# Side-chain replacements in an antibody Fv modelled against universal stress protein F

## The covered surface

On universal stress protein F from Escherichia coli, the starting antibody Fv covered a surface of helices and loops. Acidic and small polar side chains lay there alongside a hydrophobic patch of isoleucine, proline and tyrosine.

Target sequence: MNRTILVPIDISDSELTQRVISHVEEEAKIDDAEVHFLTVIPSLPYYASLGLAYSAELPAMDDLKAEAKSQLEEIIKKFKLPTDRVHVHVEEGSPKDRILELAKKIPAHMIIIASHRPDITTYLLGSNAAAVVRHAECSVLVVR

Starting Fv: VH: QVQLQESGPGLVKPSETLSLTCTVSGFLNSYEQLHWVRQAPGKGLEWLGVIYLSGSTEYNTPFTSRLTISVDTSKNQFSLKLSSVTAADTAVYYCARRLFFLPFHWGQGTLVTVSS VL: EIVLTQSPDFQSVTPKEKVTITCRASQSVHKSLHWYQQKPDQSPKLLIKHGSTLQSGIPSRFSGSGSGTDFTLTINSLEAEDAATYYCQQTLSYPYTFGQGTKLEIK

Co-folded model of the target and the binder:
């Protein structure tokens, strides 16, 4: 059975993605690992909470997922990985919950996740990295 | 109720730096993409670049040596600086925002003329 | 860079007629393509988002279709107020690009 690596990607933050590329490439060489990329998009109630002006103009969630998948596929091209060992996942909801759920399902042998620098308020995976480390049942590599 | 307002000098001399500010009313959050687009008189639309609240940027290839986009989250502003301008940089400059994957929400545009 | 090619560049049209404008992408943009209308001295106005979804407040005579590389904007029964320049835009990958524009005029 090949190793499986779960790589959560924040498609809105290219600097976080850039930090993990070399680490994912190196870990993927070990035992010809399967690499599962995941991006998590906010659910419709989250968008409504940011302001009422956006709630009536939102596309259907399936369209948002299709867009996110397209964006994630473009990002994955930056990783030098064999295409037959790459898997793409798009989920909606809380990043920490979706990451932990997928890690159990595939199952993941390792999670590679980027973390924000402490003084940056740009969020999605930074605060989730702490939750993932705390609750994951597999090894977690946090890239700073 | 999100609105964008461009501001800056309407006239810039050749070889100087074009400097514009876009003020965003409403909340800026980590999903915001803040873009600049321009349109020379009688010409099409040209994407210049983007900045995220993290400070991460992407610039259109012809502008990588001359363009700087920056953001000041405390003022809900982002700005454009284009150095070494010529008459070819005369255009209407638009700021725009994109929340996650939604289409652009455009500002009104401001004409900048590059002339002696 | 993804090049968007519109056709036609210019069209003179009689009111009430059907108008079709196409946008072809040099590589697949999936559904990350949007249509704008621009009148003189105005910012672009969104008509169709994500290939085929009509923007709120846009008359139903406007419609969009396509995915991947071939997209179409259709105006069923042109009105005088539709005289404008029309642009497609892709937002799949940087640099974001626009078509060269299609100018519609009324005969």
């Amino acid at each position: 059975m090949n190793r499986t690596i779960l790589v959560p990607i924040d498609i809105s933050d290219s600097e976080l993605t850039q930090r993990v590329i070399s680490h994912v490439e190196e870990e993927a060489k070990i035992d010809d690992a399967e690499v599962h990329f995941l991006t998590v998009i906010p659910s419709l109630p989250y968008y409504a909470s940011l302001g009422l002006a956006y709630s009536a103009e939102l596309p259907a969630m399936d369209d948002l997922k299709a867009e996110a998948k397209s964006q994630l596929e473009e990002i994955i091209k930056k990783f030098k990985l064999p295409t037959d060992r790459v898997h793409v996942h798009v989920e909606e909801g809380s990043p920490k919950d979706r990451i932990l759920e997928l890690a159990k399902k595939i199952p993941a042998h390792m999670i590679i996740i980027a973390s924000h620098r402490p003084d940056i308020t740009t969020y999605l995976l930074g605060s989730n990295a702490a939750a993932v480390v705390r609750h994951a049942e597999c090894s977690v590599l946090v890239v700073r | 109720q999100v609105q964008l307002q461009e501001s800056g000098p309407g006239l810039v001399k050749p070889s100087e730096t074009l400097s514009l500010t876009c003020t965003v009313s409403g909340f800026l959050n980590s999903y915001e993409q803040l873009h600049w687009v321009r349109q020379a008189p009688g010409k099409g639309l040209e994407w210049l670049g983007v900045i995220y609240l993290s400070g991460s940027t992407e610039y259109n290839t012809p502008f990588t040596s001359r363009l700087t986009i920056s953001v000041d989250t405390s003022k809900n502003q982002f700005s454009l600086k284009l150095s070494s301008v010529t008459a070819a940089d005369t255009a209407v400059y638009y700021c725009a925002r994109r929340l996650f994957f939604l289409p652009f929400h455009w500002g009104q545009g401001t004409l900048v003329t590059v002339s002696s | 860079e993804i090049v968007l090619t519109q056709s036609p560049d210019f069209q003179s049209v009689t009111p009430k007629e059907k108008v079709t404008i196409t946008c072809r992408a040099s590589q697949s943009v999936h559904k990350s393509l949007h249509w704008y209308q621009q009148k003189p001295d105005q910012s672009p106005k969104l008509l169709i988002k994500h290939g085929s979804t009509l923007q709120s407040g846009i008359p139903s005579r406007f419609s969009g279709s396509g995915s991947g590389t071939d997209f179409t904007l259709t105006i069923n029964s042109l009105e005088a107020e539709d005289a404008a320049t029309y642009y497609c835009q892709q937002t799949l990958s940087y640099p974001y690009t626009f078509g060269q524009g299609t100018k519609l005029e009324i005969k």

All structures and changes in binding described here were computed, and none was measured. Binder residues carry H: for the heavy chain or L: for the light chain, target residues have no prefix, and numbering is sequential along each chain. Each mutant was made from the baseline, the best design up to that point, and compared with it.

## Light-chain contacts and the first two heavy-chain loops

L:Ser93 to Asn changed a CDR-L3 residue that rested against target Glu74. Predicted affinity stayed about level, and the serine was retained. The asparagine could not be placed reliably, so the contacts offered no explanation.

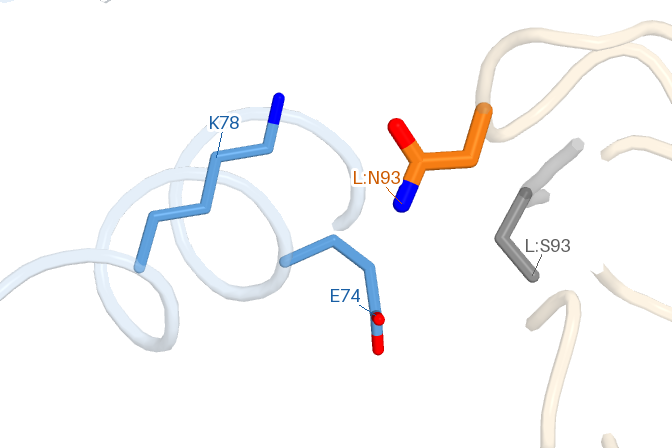
L:Ser93 to Asn is shown near target Glu74 and Lys78, with the old side chain gray, the new one orange and target residues blue. Each close-up shows one of several predicted models, with close polar atoms joined by dashes; the text goes by what most predictions agree on, which may be fewer bonds.

In CDR-L2, L:Ser56 to Arg replaced a side chain that only grazed Glu57. There was no clear predicted gain or loss, and the baseline stood. The arginine lay against Ala56 without pairing with Glu57, while several CDR-H3 contacts were exchanged. A positive charge merely close to an acid was apparently not enough.

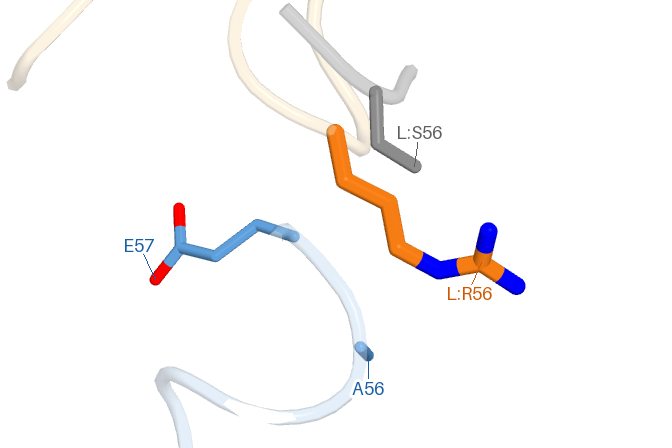
L:Ser56 to Arg is shown with target Ala56 and Glu57.

H:Asn29 to Phe put an aromatic ring in CDR-H1, where the asparagine had brushed Leu50. The mutant was predicted to bind about as tightly as the baseline and was set aside. Its structure was too uncertain to show whether the ring reached the hydrophobic residues nearby.

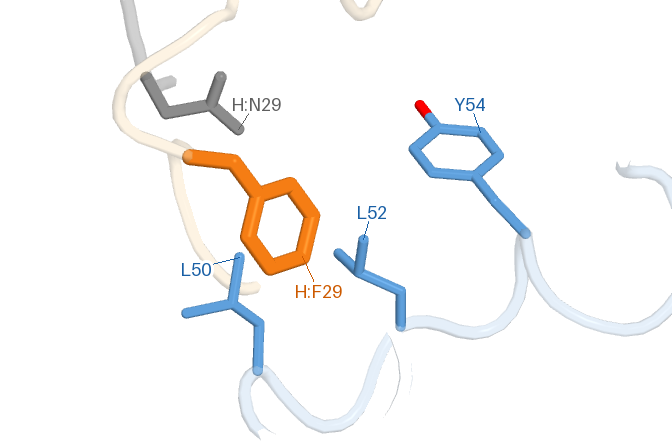
H:Asn29 to Phe appears beside target Leu50, Leu52 and Tyr54.

H:Tyr52 to Phe removed the hydroxyl from a CDR-H2 ring lying against Ser12. Predicted affinity rose, and this mutant became the baseline. The phenylalanine kept the same contact, suggesting that the ring was sufficient for packing, although this did not explain the gain.

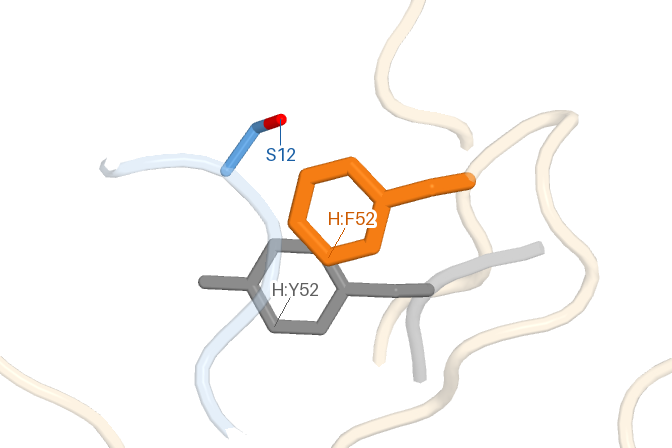
H:Tyr52 to Phe is shown with target Ser12.

## Heavy-chain contacts with the Tyr54 and Asp13 loops

One mutant combined H:Glu32 to Trp, H:Arg97 to Trp and H:Leu99 to Phe. All three original residues met target Tyr54: the glutamate marginally, the leucine by packing, and the arginine by packing and a hydrogen bond. The predicted loss was large, and none of the replacements was kept. No dependable binding arrangement emerged. Three aromatic groups may have crowded Tyr54, but their effects could not be separated.

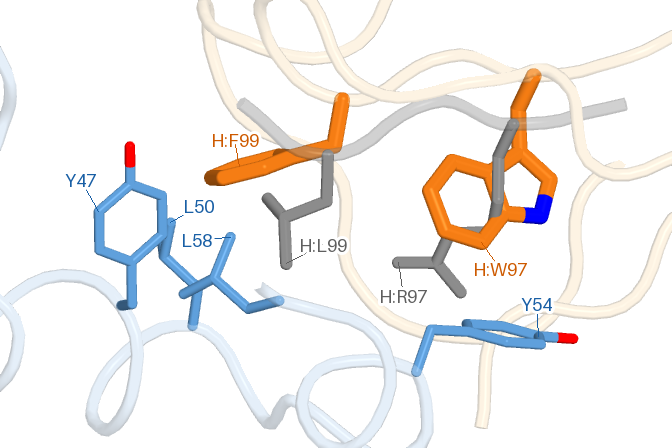
H:Leu99 to Phe and H:Arg97 to Trp are shown among target Tyr47, Leu50, Tyr54 and Leu58.

H:Phe27 to Ile altered a CDR-H1 residue in only faint contact with Leu50. Predicted affinity fell, so the phenylalanine stayed. The isoleucine's position against the target was uncertain. So slight a contact hardly accounted for the loss, and the ring may instead have supported the shape of its own loop.

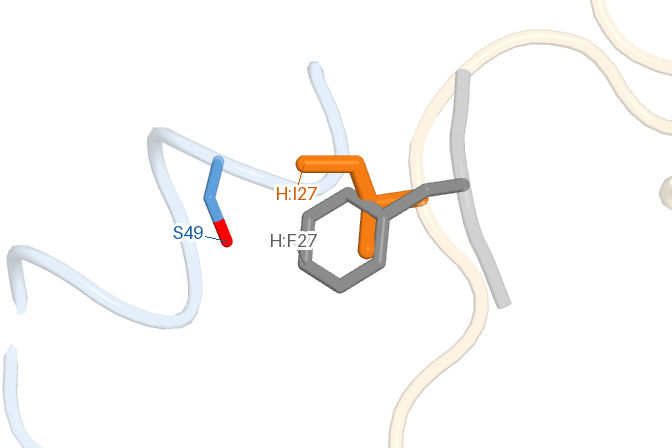
H:Phe27 to Ile is shown near target Ser49, with the old binder superimposed on the new pose.

In CDR-H2, H:Ser56 to Arg replaced a hydrogen-bond partner of Asp13. This mutant was predicted to bind far more weakly and was discarded. It gave no trustworthy complex. Although the neighbouring target surface was acidic, arginine was possibly too long for a space that suited a small hydroxyl group.

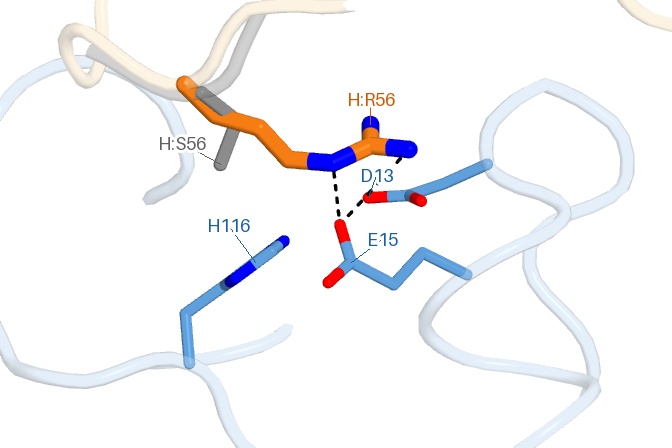
H:Ser56 to Arg appears with target Asp13, Glu15 and His116, the old binder overlaid on the new pose.

## The helix bearing Glu67 and Gln71

H:Arg98 to Phe exchanged a CDR-H3 residue that formed a salt bridge with Glu67. Predicted affinity hardly moved, and the arginine remained. The phenylalanine found no consistent partner, and the binder shifted, gaining contacts from H:Asn29 to Tyr46 and from H:Ser30 to Thr122 while losing hydrogen bonds to Ser14 and Tyr54. These changes may have offset one another.

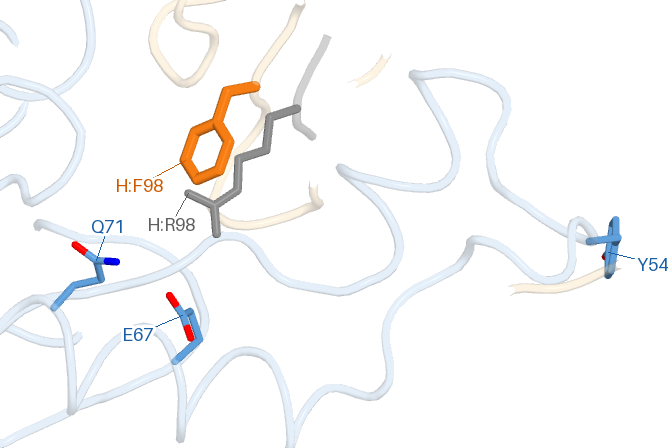
H:Arg98 to Phe is shown with target Tyr54, Glu67 and Gln71.

H:Phe101 to Leu reduced a CDR-H3 side chain seated among Ile11, Ile41, Glu67, Ala68 and Gln71. The result was a predicted gain, and the replacement joined H:Phe52 in the baseline. Leucine kept those contacts except Ile41. As the binder shifted, H:Phe52 reached Asp13, H:Tyr31 reached Tyr47, and H:Phe100 traded Tyr47 for Ile11. The smaller hydrophobic group perhaps let the surrounding loops settle more favorably.

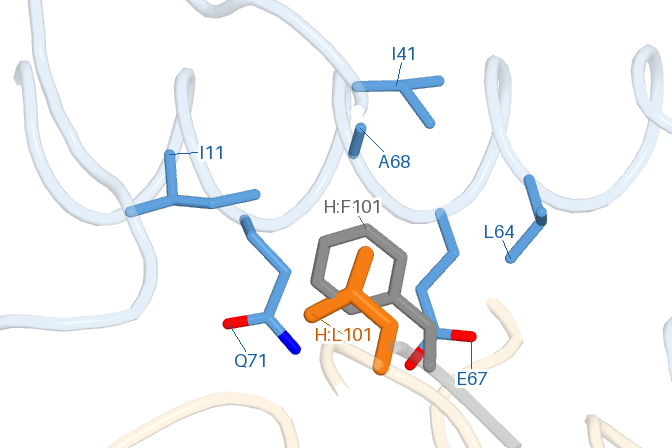
H:Phe101 to Leu is shown among target Ile11, Ile41, Leu64, Glu67, Ala68 and Gln71.

In CDR-L3, L:Thr91 to Ala shortened a residue whose backbone was hydrogen-bonded to Gln71. Weaker binding was predicted, and the threonine was kept. Alanine scarcely reached Gln71, and the contacts of H:Leu101 with Glu67 and L:Gln55 with Glu57 were among those lost, despite new ones from H:Gln3. The threonine side chain may have helped to position the backbone.

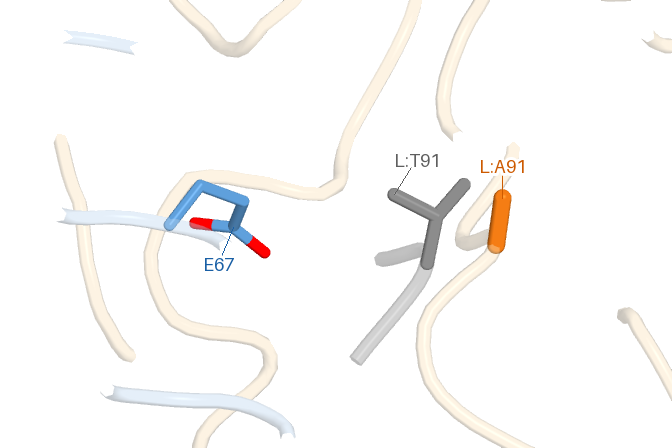
L:Thr91 to Ala appears beside target Glu67.

## The segment from Tyr54 to Pro59

H:Glu32 to Ile placed a hydrophobic group where the glutamate had just skimmed Tyr54. Predicted affinity was essentially unchanged, and the baseline stood. Isoleucine made no lasting target contact. Elsewhere, H:Arg97 gained a salt bridge with Glu57 and H:Leu99 left Tyr54, among other exchanges that seemingly balanced out.

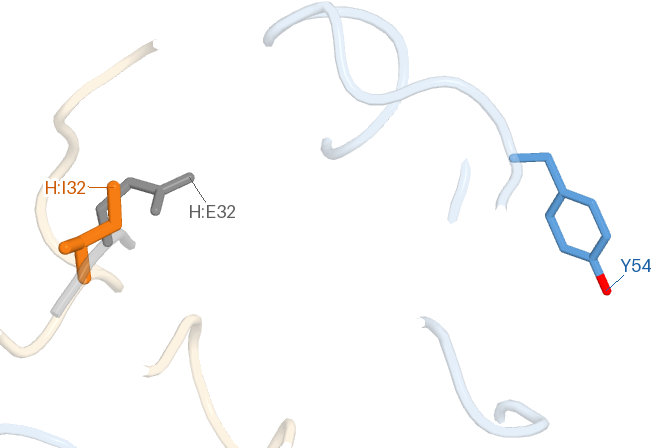
H:Glu32 to Ile is shown with target Tyr54.

H:Glu32 to Asp kept the charge on a shorter side chain at the same fringe of Tyr54. The prediction was again about level, and glutamate was retained. Aspartate did not engage the target steadily, and the binder shifted, bringing H:Asn29 from Tyr47 to Tyr46. Together, the two single replacements suggested that this side chain contributed little directly.

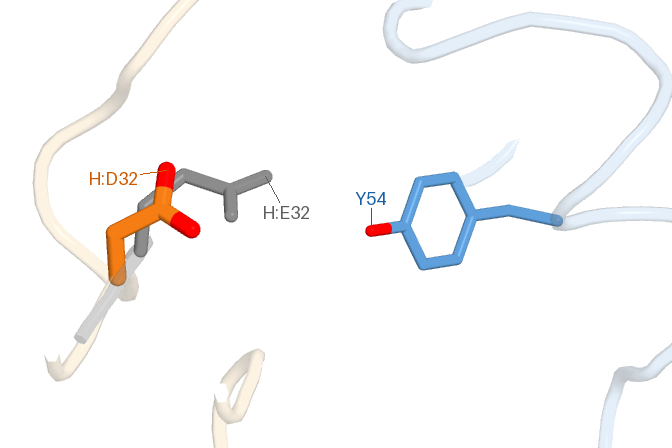
H:Glu32 to Asp is shown with target Tyr54.

H:Leu102 to Tyr enlarged a CDR-H3 residue that lay against Tyr54 and Pro59. Predicted affinity fell sharply, and the mutant was dropped. With no reliable model of the complex, the cause remained open, though a long, rigid ring may not have fitted the space the leucine occupied.

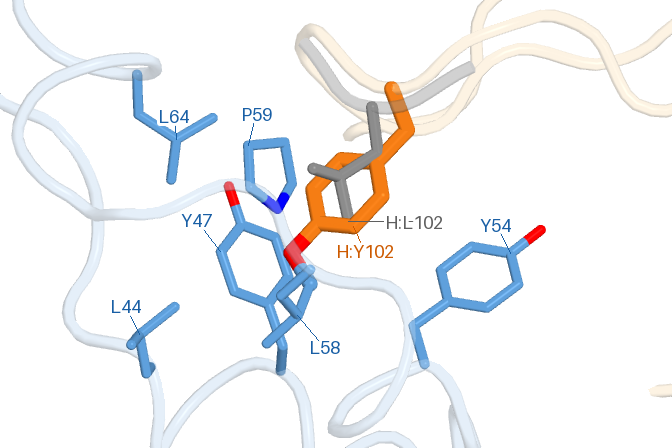
H:Leu102 to Tyr appears among target Leu44, Tyr47, Tyr54, Leu58, Pro59 and Leu64.

In CDR-L2, L:Gln55 to Asn shortened an amide that was hydrogen-bonded to Glu57. The mutant was predicted to bind much like the baseline and was not carried forward. Asparagine lost the bond, and L:Lys49 lost its own to the Glu57 backbone. New bonds from H:Gln3 and H:Ser30 to the backbones of Ala53 and Tyr123, respectively, may have compensated.

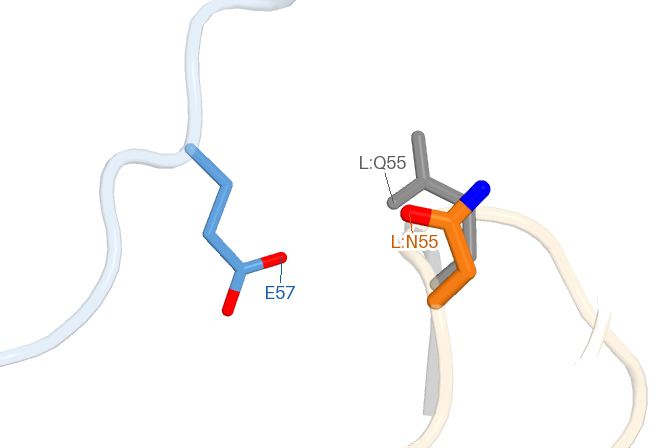
L:Gln55 to Asn is shown beside target Glu57.

## The hydrophobic patch and the adjoining helix

H:Phe100 to Leu, H:Pro103 to Glu and L:His30 to Lys were made together. The phenylalanine had covered Ile11, Ile41 and Pro42, the proline had grazed Tyr54, and the histidine had rested on Ser70. This mutant was predicted to bind more tightly, and all three replacements entered the baseline. H:Leu100 kept Ile11 and formed a backbone hydrogen bond to Tyr47, L:Lys30 kept Ser70 and added a salt bridge with Glu73, and H:Glu103 had no stable partner. Either new polar interaction could have helped, but no replacement was tested alone.

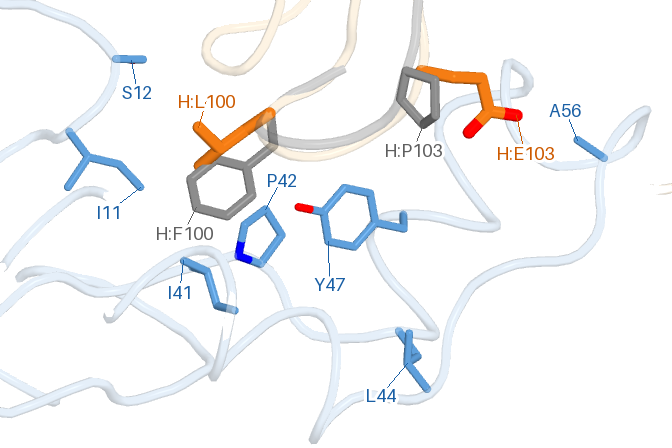
H:Phe100 to Leu and H:Pro103 to Glu are shown with target Ile11, Ser12, Ile41, Pro42, Leu44, Tyr47 and Ala56.

H:Leu102 to Met changed a residue that by then contacted Tyr47, Leu58 and Pro59. Predicted affinity held steady, and leucine stayed. Methionine retained Tyr47 and Pro59 but not Leu58. Its flexible, nonpolar chain probably adapted to a space that had not accommodated tyrosine.

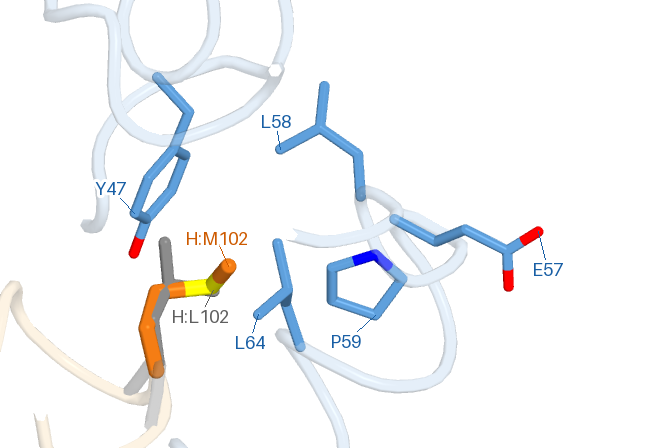
H:Leu102 to Met appears with target Tyr47, Glu57, Leu58, Pro59 and Leu64.

## The Ser12 to Glu15 stretch and the neighbouring patch

H:Phe52 to Asn put a small amide in place of the ring covering Ser12 and Asp13. A predicted loss followed, and the baseline was kept. Asparagine made no persistent contact, and the binder sat differently on the target. The broad face of an aromatic ring may have been needed to seat CDR-H2.

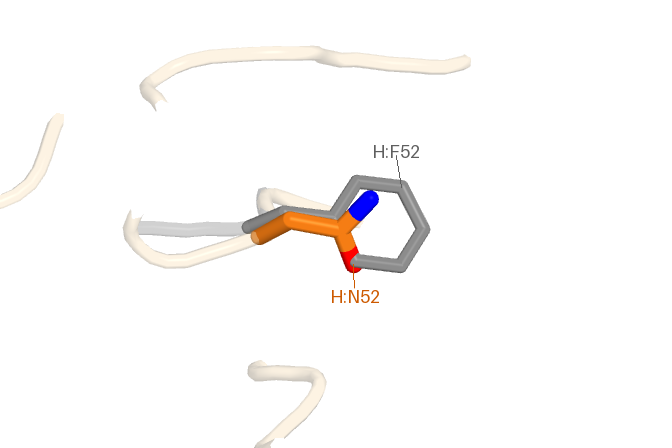
H:Phe52 to Asn is shown with the old binder superimposed on the new pose.

Another mutant combined H:Glu58 to Gln, H:Leu99 to Ile and H:Glu103 to Tyr. H:Glu58 had touched and hydrogen-bonded Ser14, H:Leu99 had lain against Tyr47, Leu50 and Leu52, and H:Glu103 had lacked a regular partner. Predicted affinity fell steeply, and the set was rejected. The binder adopted another orientation, with H:Gln58 disengaged, H:Ile99 just reaching Glu67 and Gln71, and H:Tyr103 against Ser12. Losing both the polar and the hydrophobic contacts plausibly mattered, though no single replacement could be blamed.

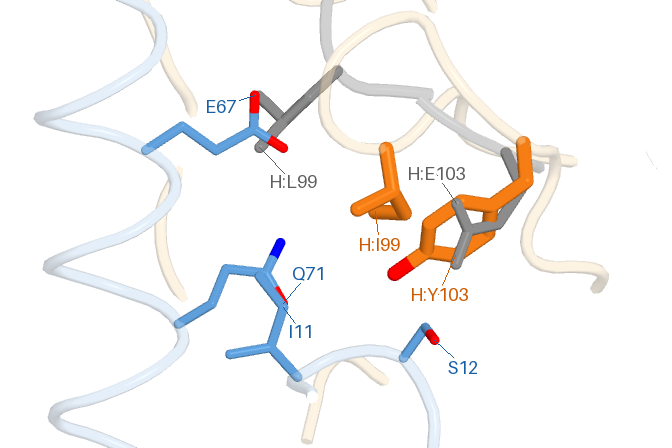
H:Leu99 to Ile and H:Glu103 to Tyr appear with target Ile11, Ser12, Glu67 and Gln71, the old binder overlaid on the new pose.

H:Phe52 to Tyr restored the starting hydroxyl to the ring over Ser12 and Asp13. No appreciable change in affinity was predicted, and phenylalanine remained. Tyrosine lay against Ser12 and hydrogen-bonded its backbone. The earlier advantage of phenylalanine thus did not recur, suggesting that it depended on the surrounding residues and that the ring itself was the more consistent requirement.

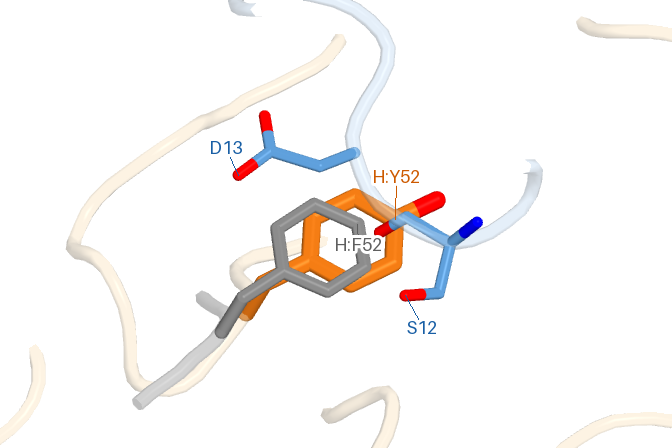
H:Phe52 to Tyr is shown with target Ser12 and Asp13.

## The resulting interface

The best design carried H:Tyr52 to Phe, H:Phe100 to Leu, H:Phe101 to Leu, H:Pro103 to Glu and L:His30 to Lys. It was predicted to bind far more tightly than the starting Fv, with moderate confidence in the modelled interface.

Final Fv: VH: QVQLQESGPGLVKPSETLSLTCTVSGFLNSYEQLHWVRQAPGKGLEWLGVIFLSGSTEYNTPFTSRLTISVDTSKNQFSLKLSSVTAADTAVYYCARRLLLLEFHWGQGTLVTVSS VL: EIVLTQSPDFQSVTPKEKVTITCRASQSVKKSLHWYQQKPDQSPKLLIKHGSTLQSGIPSRFSGSGSGTDFTLTINSLEAEDAATYYCQQTLSYPYTFGQGTKLEIK

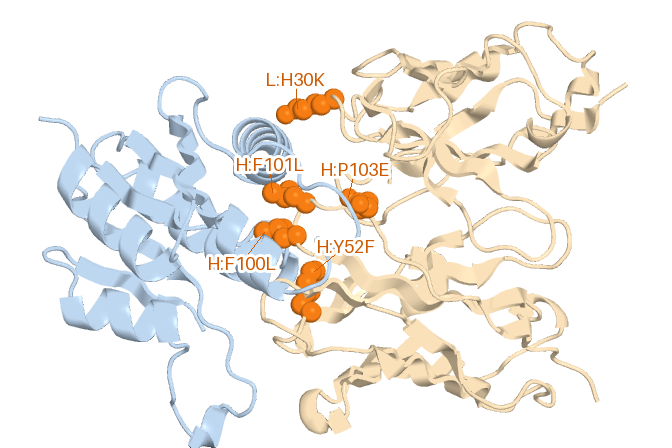
The whole final complex is shown with the target pale blue, the binder pale orange and the side chains that differ from the start as orange spheres.

The predictions favored medium-sized aliphatic side chains in CDR-H3. Consecutive leucines from H:Leu99 to H:Leu102 covered the hydrophobic surface formed by Ile11, Ile41, Tyr47, Leu50, Leu52, Leu58, Pro59 and Leu64. Leucine was preferred to phenylalanine at H:101, and H:102 accepted methionine, whereas H:99 and H:100 were varied only in combinations.

Around this core, the predictions favored an aromatic ring at H:52 over Ser12, a small hydrogen-bonding residue at H:56 beside Asp13 and Glu15, and retention of H:Phe27 and L:Thr91. Further polar contacts joined H:Ser54 to Asp13, H:Glu58 to Ser14, L:Ser32 to Glu67 and L:Lys30 to Glu73, although their separate contributions were not established.

The predictions disfavored tyrosine at H:102, asparagine at H:52 and several aromatic groups added together around Tyr54. Despite the acidic surface, added arginine brought no predicted gain at L:56 and a large predicted loss at H:56, suggesting that a complementary charge was of little use unless the side chain also fitted.